The surface that the binder covers is a patch of beta strands and their adjoining loops, where aromatic and aliphatic side chains lie among charged and polar ones. It belongs to the single-stranded DNA-binding protein of Gammaproteobacteria, and the binder is a miniprotein of 93 residues with three helices.

Target sequence: MHIIKGTVLGVVDKGEPDKRWAIVALQTSAKDRDGFDVTTTVKARVFGDSIKNGLHNPYRQQVGVEVFMPVTCEVNDRYHNIDYLLAGTPLRLQEVRPQPAPNPAATAQQKAAGAN

Starting binder sequence: SLRALKKELRGLIGYIEDTLTFTQRIIDSPKKSASTKKDARKKMVEGIKYLNIGRSDLANADNVSERDLRRMIRELHPQVQEVSDEVMGLRHQ

A model of the two together, with the target as the first chain:
Amino acid sequence: MHIIKGTVLGVVDKGEPDKRWAIVALQTSAKDRDGFDVTTTVKARVFGDSIKNGLHNPYRQQVGVEVFMPVTCEVNDRYHNIDYLLAGTPLRLQEVRPQPAPNPAATAQQKAAGAN
Amino acid sequence: SLRALKKELRGLIGYIEDTLTFTQRIIDSPKKSASTKKDARKKMVEGIKYLNIGRSDLANADNVSERDLRRMIRELHPQVQEVSDEVMGLRHQ
């Protein structure tokens, strides 16, 4: 399992109603060899148990937010292509660290967004 | 360059060849439903279509401009990727 850091662009639903799948897209940044920012779109496919369990749905609420996206990878050596498969809900640095009691004033907006 | 574009096109052809190999494994699997196998056979037909397009484009690469070859690759790549994604979905059924 790998973790991809990026800003959520959105979730695209695919397939027929009885054979649903989805794509979760992140915008990632890297430096080119001259040090300039290059943005790349990374797309994680959502199939099987991941689509049935709705792992993609929390990403719909994180558009514009930088997250850590758990994935598994399939590599095609002949085209040098990596296909990403969604492996978890979005993570943030704040969510991966222990926290003391929440500050009600500072977290009111976050509480409303995470009401599900 | 033309050499780089031909290499990219050969890679794309390999990608769809590998996709078709996976599609055949689905068709042959005793664990897949008849509906999944029917869909896999449909994707086999679609994948073979794009394989033939890719091979034809490669065979004609020296007879077209680099601009046209780049456009041909740009048009083919999303179709190959879509078939690959659909076959991946069938693998998880």

Every structure and every effect on binding described here is inferred by computation, and none is measured. Each mutant is made from the best design so far, called the parent, and compared with it. Mutations always refer to the binder. The first parent is the starting design, which cannot be placed reliably on the target, so its residues have no contacts we can trust.

What happens with D39G in helix 2, together with D85E and M88W in helix 3?

Prediction: The mutant is predicted to bind more weakly, and its position on the target is also uncertain. Glycine may loosen helix 2, but its effect cannot be separated from those of the longer acid and the bulky tryptophan.

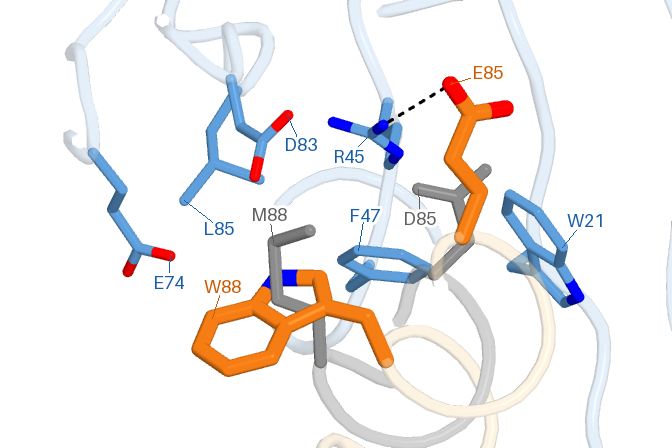
D85E and M88W are shown with target Trp21, Arg45, Phe47 and Leu85, with old side chains in gray, new ones in orange and target residues in blue. Each close-up shows one of several predicted models, with close polar atoms joined by dashes; a bond that most other predictions lack is treated as absent in the text.

How does the binder respond to L12I and G14P in helix 1, with D39V in helix 2?

Prediction: Predicted binding is weaker, and no dependable interface appears. Proline lacks the backbone amide hydrogen that a helix relies on, so a disturbed helix 1 is a plausible cause.

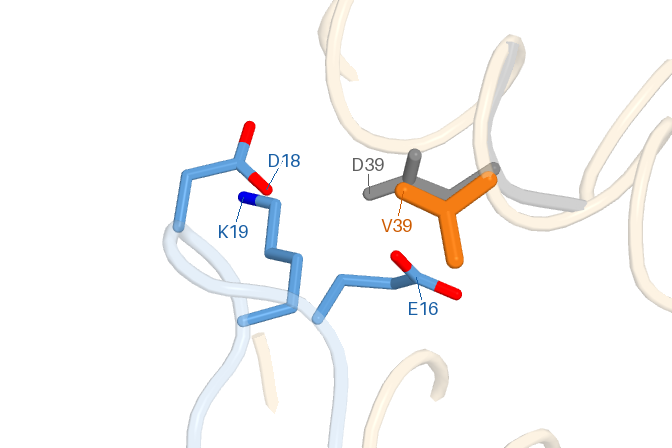
D39V is shown with target Glu16, Asp18 and Lys19, the parent overlaid on the mutant's pose.

Suppose helix 3 trades an acid for a hydrophobic side chain, D85L, and one base for another, R91K. What follows?

Prediction: The pair is expected to hurt. Losing the acid is the larger chemical change, but without a settled pose no contact explains the result.

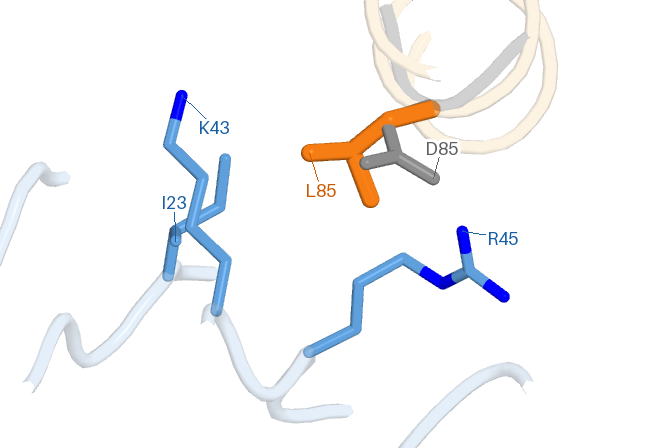
D85L appears beside target Ile23, Lys43 and Arg45, with the parent superposed on the mutant.

What if Y15E and D18Y exchange the places of a ring and a negative charge on helix 1, while M88L alters helix 3?

Prediction: This mutant is predicted to bind more weakly and remains hard to place. Its net charge is unchanged, which suggests that the location or shape of the side chains matters.

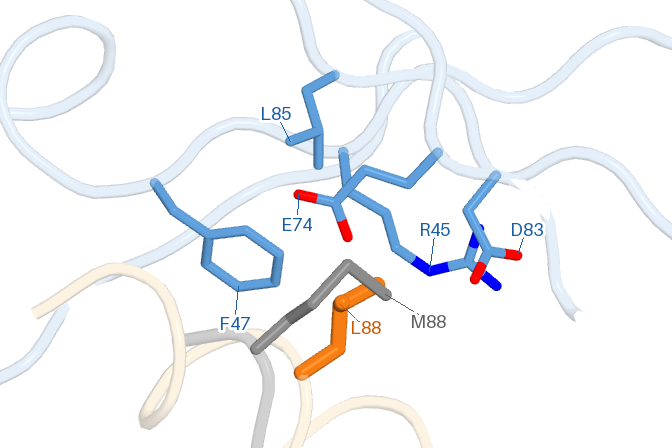
M88L is drawn with target Phe47, Glu74, Asp83 and Leu85.

Where does a charge reversal in helix 1, E17K, lead when paired with M88I in helix 3?

Prediction: It leads to weaker predicted binding, again without trustworthy contacts. Isoleucine branches next to the backbone and is less adaptable than methionine, though the reversed charge could equally be responsible.

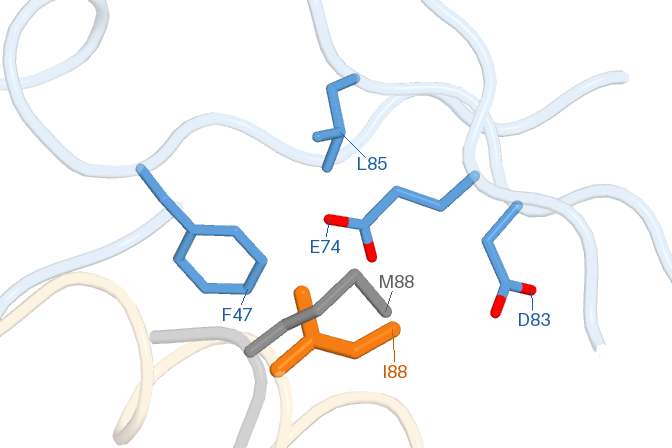
M88I is shown among target Phe47, Glu74, Asp83 and Leu85.

What comes of making two acidic positions hydrophobic, with D39W in helix 2 and D85V in helix 3?

Prediction: These mutations are expected to hurt. The added hydrophobic surface does not settle the binder anywhere, and the lost acids may be useful against a patch that carries lysine and arginine.

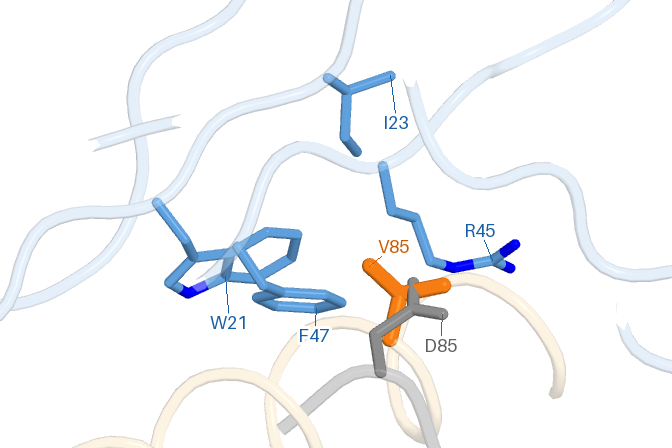
D85V is shown with target Trp21, Ile23, Arg45 and Phe47.

How do G11E and Y15L in helix 1 fare alongside R91N in helix 3?

Prediction: Predicted binding is weaker than the parent's. The binder becomes more negative and gives up an aromatic ring, but its placement is too uncertain to say which matters.

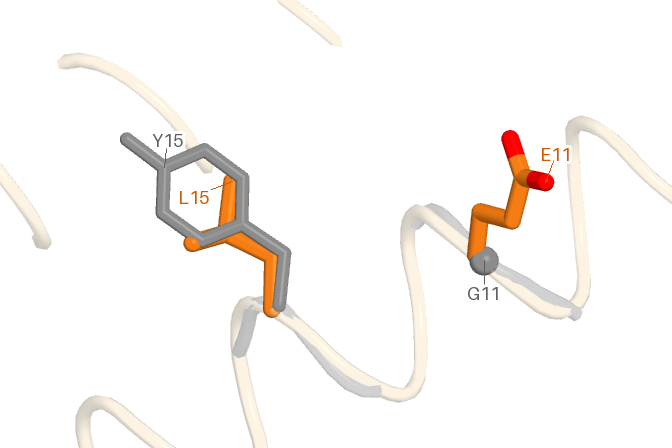
Y15L and G11E are shown with the parent overlaid on the mutant's pose and no target residue near enough to draw.

What about removing three acids, through E8R and D18N in helix 1 and D39G in helix 2?

Prediction: The combination is expected to hurt, and the pose stays unresolved. A more positive binder may suit the target's basic loops poorly, or glycine may cost helix stability.

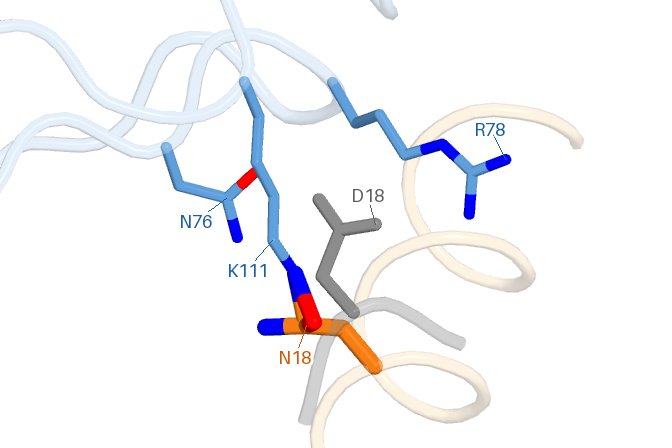
D18N appears with target Asn76, Arg78 and Lys111.

Which way do G14A and Y15N in helix 1, plus R91M in helix 3, move the design?

Prediction: They move it toward weaker predicted binding, with no firm contacts to explain why. Alanine generally favors a helix and asparagine does so poorly, so any benefit from the first may be outweighed.

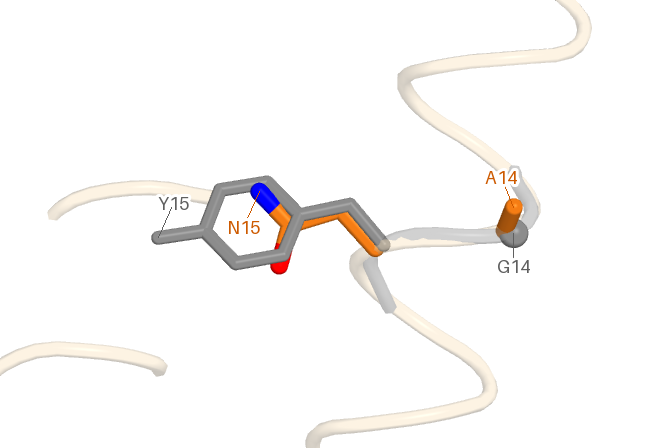
Y15N and G14A are drawn with the parent superposed on the mutant and no target residue in range.

What if all the changes fall on one face of helix 3, as H77W, Q81D and D85Y do?

Prediction: The mutant is predicted to bind more weakly. Large rings and a relocated acid reshape that face without yielding a reliable pose, so the cause remains open.

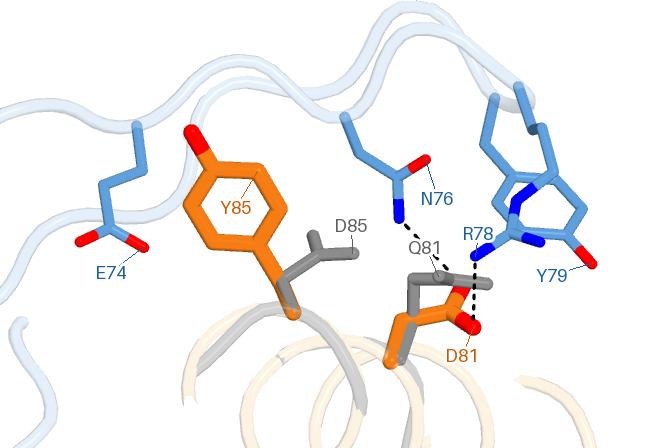
D85Y and Q81D are shown with target Glu74, Asn76, Arg78 and Tyr79, the parent overlaid on the mutant's pose.

What should we expect from E8L and L12Y in helix 1, with D39Y in helix 2?

Prediction: Together they are expected to hurt. Acids are lost and rings added at the same time, and no credible interface tells the effects apart.

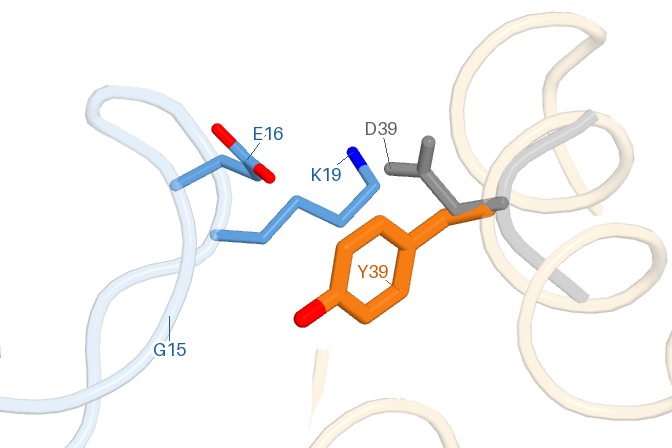
D39Y appears with target Gly15, Glu16 and Lys19, the parent superposed on the mutant.

How does the design take large aromatic side chains at L12W and D18Y in helix 1 and H92W in helix 3?

Prediction: Its predicted binding is weaker, and it still has no definite position. Rings can bury a great deal of surface, but presumably only where the target offers a matching shape.

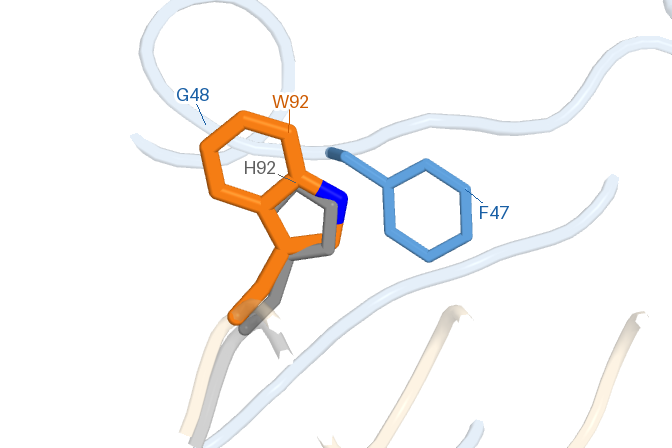
H92W is shown by target Phe47 and Gly48, with the parent overlaid on the mutant's pose.

What does one mutation in each helix do, taking Y15M, D39S and H92Y in helix order?

Prediction: Predicted binding is about the same, and the pose is still in doubt. The mutations may each be neutral or may offset one another. The starting design remains the parent.

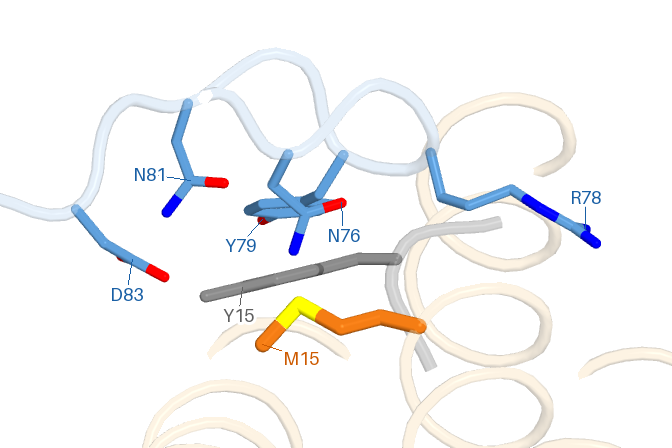
Y15M is drawn with target Asn76, Arg78, Tyr79 and Asn81.

And what of a cluster within helix 1, made of G14T, Y15F and E17V?

Prediction: This mutant is predicted to bind more weakly, so it too is set aside. It loses a hydroxyl and an acid and gains beta-branched residues, but offers no dependable contacts that single out a cause.

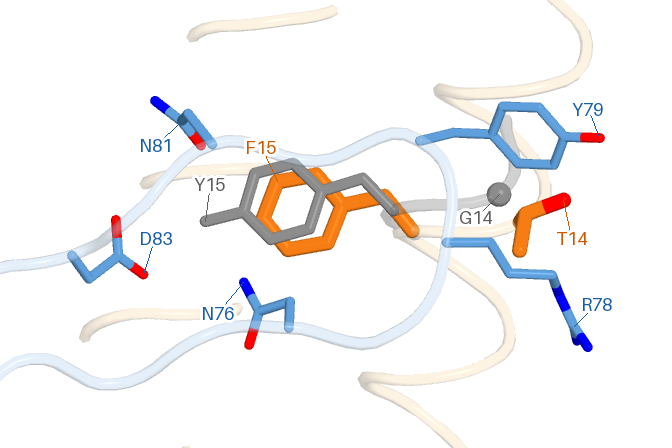
Y15F and G14T are shown with target Asn76, Arg78, Tyr79 and Asn81.

What happens when L5T and T19V in helix 1 accompany G89H in helix 3, all at positions with no established partner in the parent?

Prediction: Predicted binding is far stronger, and the binder now takes a well-defined position on the target. Binder His89 lies against target Lys19, Trp21 and Phe47, while binder Thr5 and Val19 make no lasting contact with the target. A reasonable inference is that the histidine ring gives the target's aromatic side chains a surface that glycine cannot supply. The other two mutations could contribute through the binder's own fold, however, so the credit belongs to the set. All three are carried into the new parent.

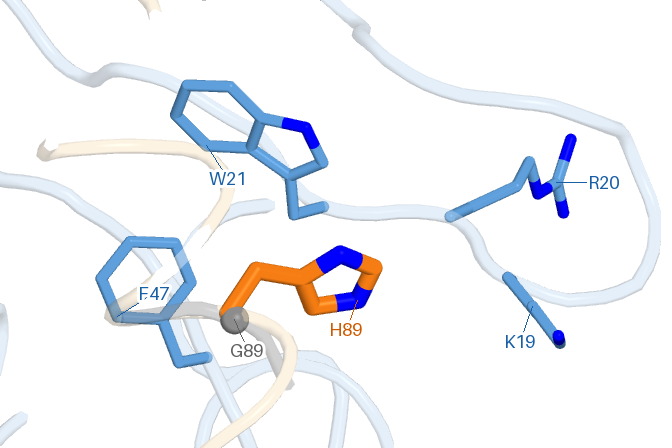
G89H is shown with target Lys19, Arg20, Trp21 and Phe47.

In this parent, Glu8 of helix 1 rests against target Tyr79 and hydrogen-bonds to it, while binder His92 of helix 3 touches target Phe47. What do E8L and H92F do?

Prediction: The mutant is predicted to bind more tightly. Binder Leu8 gives up the hydrogen bond but stays against target Tyr79, and binder Phe92 reaches target Gly48 and Leu85 as well as Phe47. Binder Met88 gains contact with target Glu74 and Leu85, although packing is lost between binder Asp18 and target Arg78, and between binder His89 and target Lys19. Fuller coverage of the target's hydrophobic spot probably outweighs these losses. Neither mutation is tested alone, and E8L also appears in an earlier mutant with weaker predicted binding, so context may matter. Both mutations join the parent.

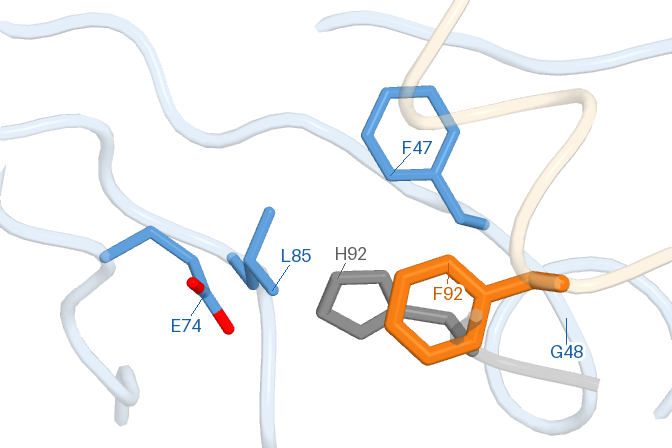
H92F is drawn with target Phe47, Gly48, Glu74 and Leu85.

Binder Tyr15, in helix 1, lies across target Asn76, Tyr79 and Asn81, with a hydrogen bond to Asn81. Binder His89, in helix 3, meets target Trp21 and Phe47 and hydrogen-bonds to the backbone of target Lys19. What follows from Y15K and H89Y?

Prediction: Predicted binding is far weaker, and the parent is kept. Binder Lys15 still touches target Asn76 and Tyr79 but loses Asn81. Binder Tyr89 packs against target Lys19, Trp21 and Phe47 without the backbone hydrogen bond. Hydrogen bonds also vanish from binder Asp18, Ser35 and Gln81 to target Asn76, Lys19 and Asp83, respectively. Such scattered losses suggest that the whole binder sits less well, perhaps because lysine lacks a flat ring or because tyrosine cannot reproduce histidine's compact hydrogen-bonding geometry.

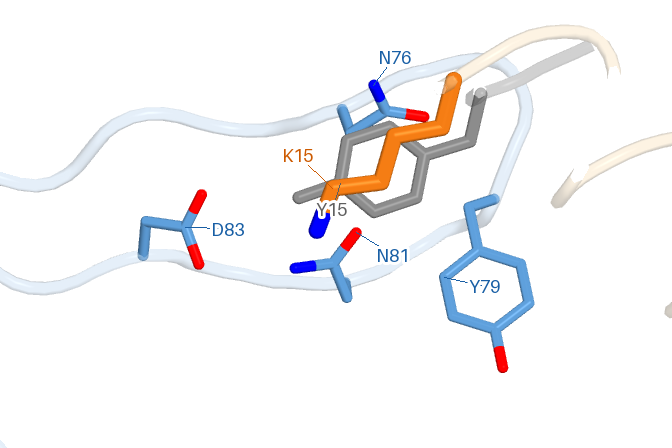
Y15K is shown with target Asn76, Tyr79, Asn81 and Asp83.

Binder Leu12, in helix 1, leans on target Tyr79, and binder Met88, in helix 3, fits among target Phe47, Glu74, Asp83 and Leu85. How do L12F and M88I, both still hydrophobic, compare?

Prediction: The pair is expected to hurt greatly and is not carried forward. The binder no longer has a reliable pose, so there are no new contacts to inspect. Shape is a likely reason: phenylalanine may crowd target Tyr79, and isoleucine may lack the reach and flexibility of methionine. Either or both could be responsible.

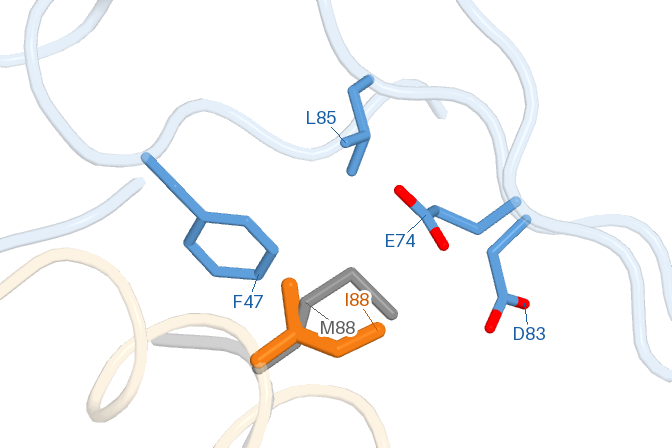
M88I is shown with target Phe47, Glu74, Asp83 and Leu85, the mutant overlaid on the parent's pose.

The parent still has Tyr15 against target Asn76, Tyr79 and Asn81. Binder Arg70, in helix 3, only grazes target Ala113, and binder Gln93, in the terminal loop, touches target Lys19. What is the effect of Y15W, R70K and Q93L?

Prediction: These mutations are expected to help, and all three are kept. Binder Trp15 packs against the same target residues as the tyrosine, without its hydrogen bond to Asn81. Binder Leu93 stays against target Lys19, and binder Lys70 has no persistent target partner. Elsewhere, binder His89 regains packing with target Lys19 and adds a hydrogen bond to the backbone of target Arg20. Binder Asp18 recovers its packing with target Arg78 but loses its hydrogen bond to target Asn76. The broader ring at position 15 may matter more than the hydroxyl, and leucine may suit the hydrocarbon stem of the target's lysine, though no mutant separates these effects.

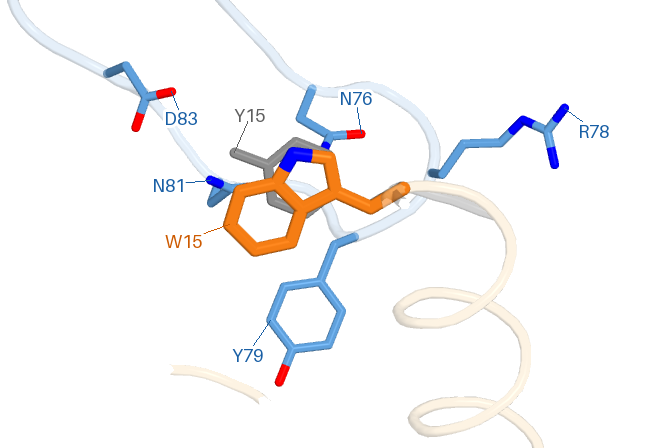
Y15W is drawn with target Asn76, Arg78, Tyr79 and Asn81.

This mutant is the best design overall, with a confidently modelled interface and far stronger predicted binding than the starting design. It carries L5T, E8L, Y15W, T19V, R70K, G89H, H92F and Q93L.

Final binder sequence: SLRATKKLLRGLIGWIEDVLTFTQRIIDSPKKSASTKKDARKKMVEGIKYLNIGRSDLANADNVSERDLKRMIRELHPQVQEVSDEVMHLRFL

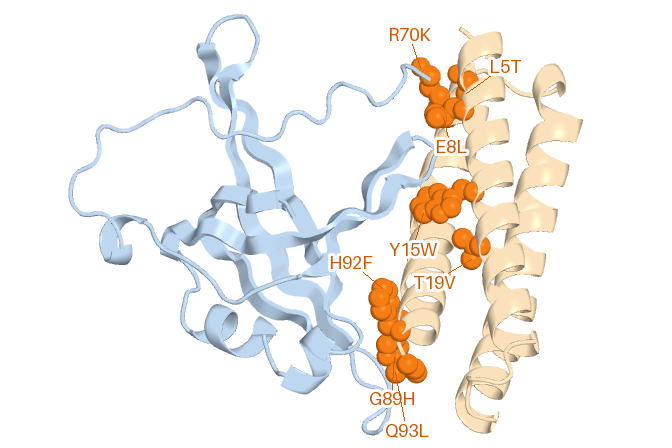
The whole final complex shows the target in pale blue, the binder in pale orange and the side chains that differ from the start as orange spheres.

What, then, does this target want from a binder? The predictions favor close packing in two areas. In the first, helix 3 covers target Trp21, Phe47 and Leu85, using a long, flexible methionine at binder position 88, a histidine at 89 that both packs and hydrogen-bonds to loop backbone, and a nonpolar ring at 92. In the second, target Tyr79 is surrounded by leucines at binder positions 8 and 12, a broad aromatic side chain at 15 and a hydrogen-bonding histidine at 77.

Around these areas, the favored design matches the target's charged groups. Binder Glu17 and Asp18 form salt bridges with target Arg78, binder Asp39 with target Lys19, and binder Asp85 with target Arg45, despite the like charge of target Asp83 nearby. Binder Ser35 and Gln81 add hydrogen bonds to target Lys19 and Asp83, respectively. No mutant that replaces one of those binder acids improves predicted binding, although all such mutants come from a parent with an uncertain pose.

The predictions argue most strongly against lysine at 15 combined with tyrosine at 89, and phenylalanine at 12 combined with isoleucine at 88. Because the mutations always come in groups, the preference at any single position remains an inference. Taken together, the predictions favor side chains shaped to fit the target's exposed rings, with acids left in place opposite its lysine and arginines.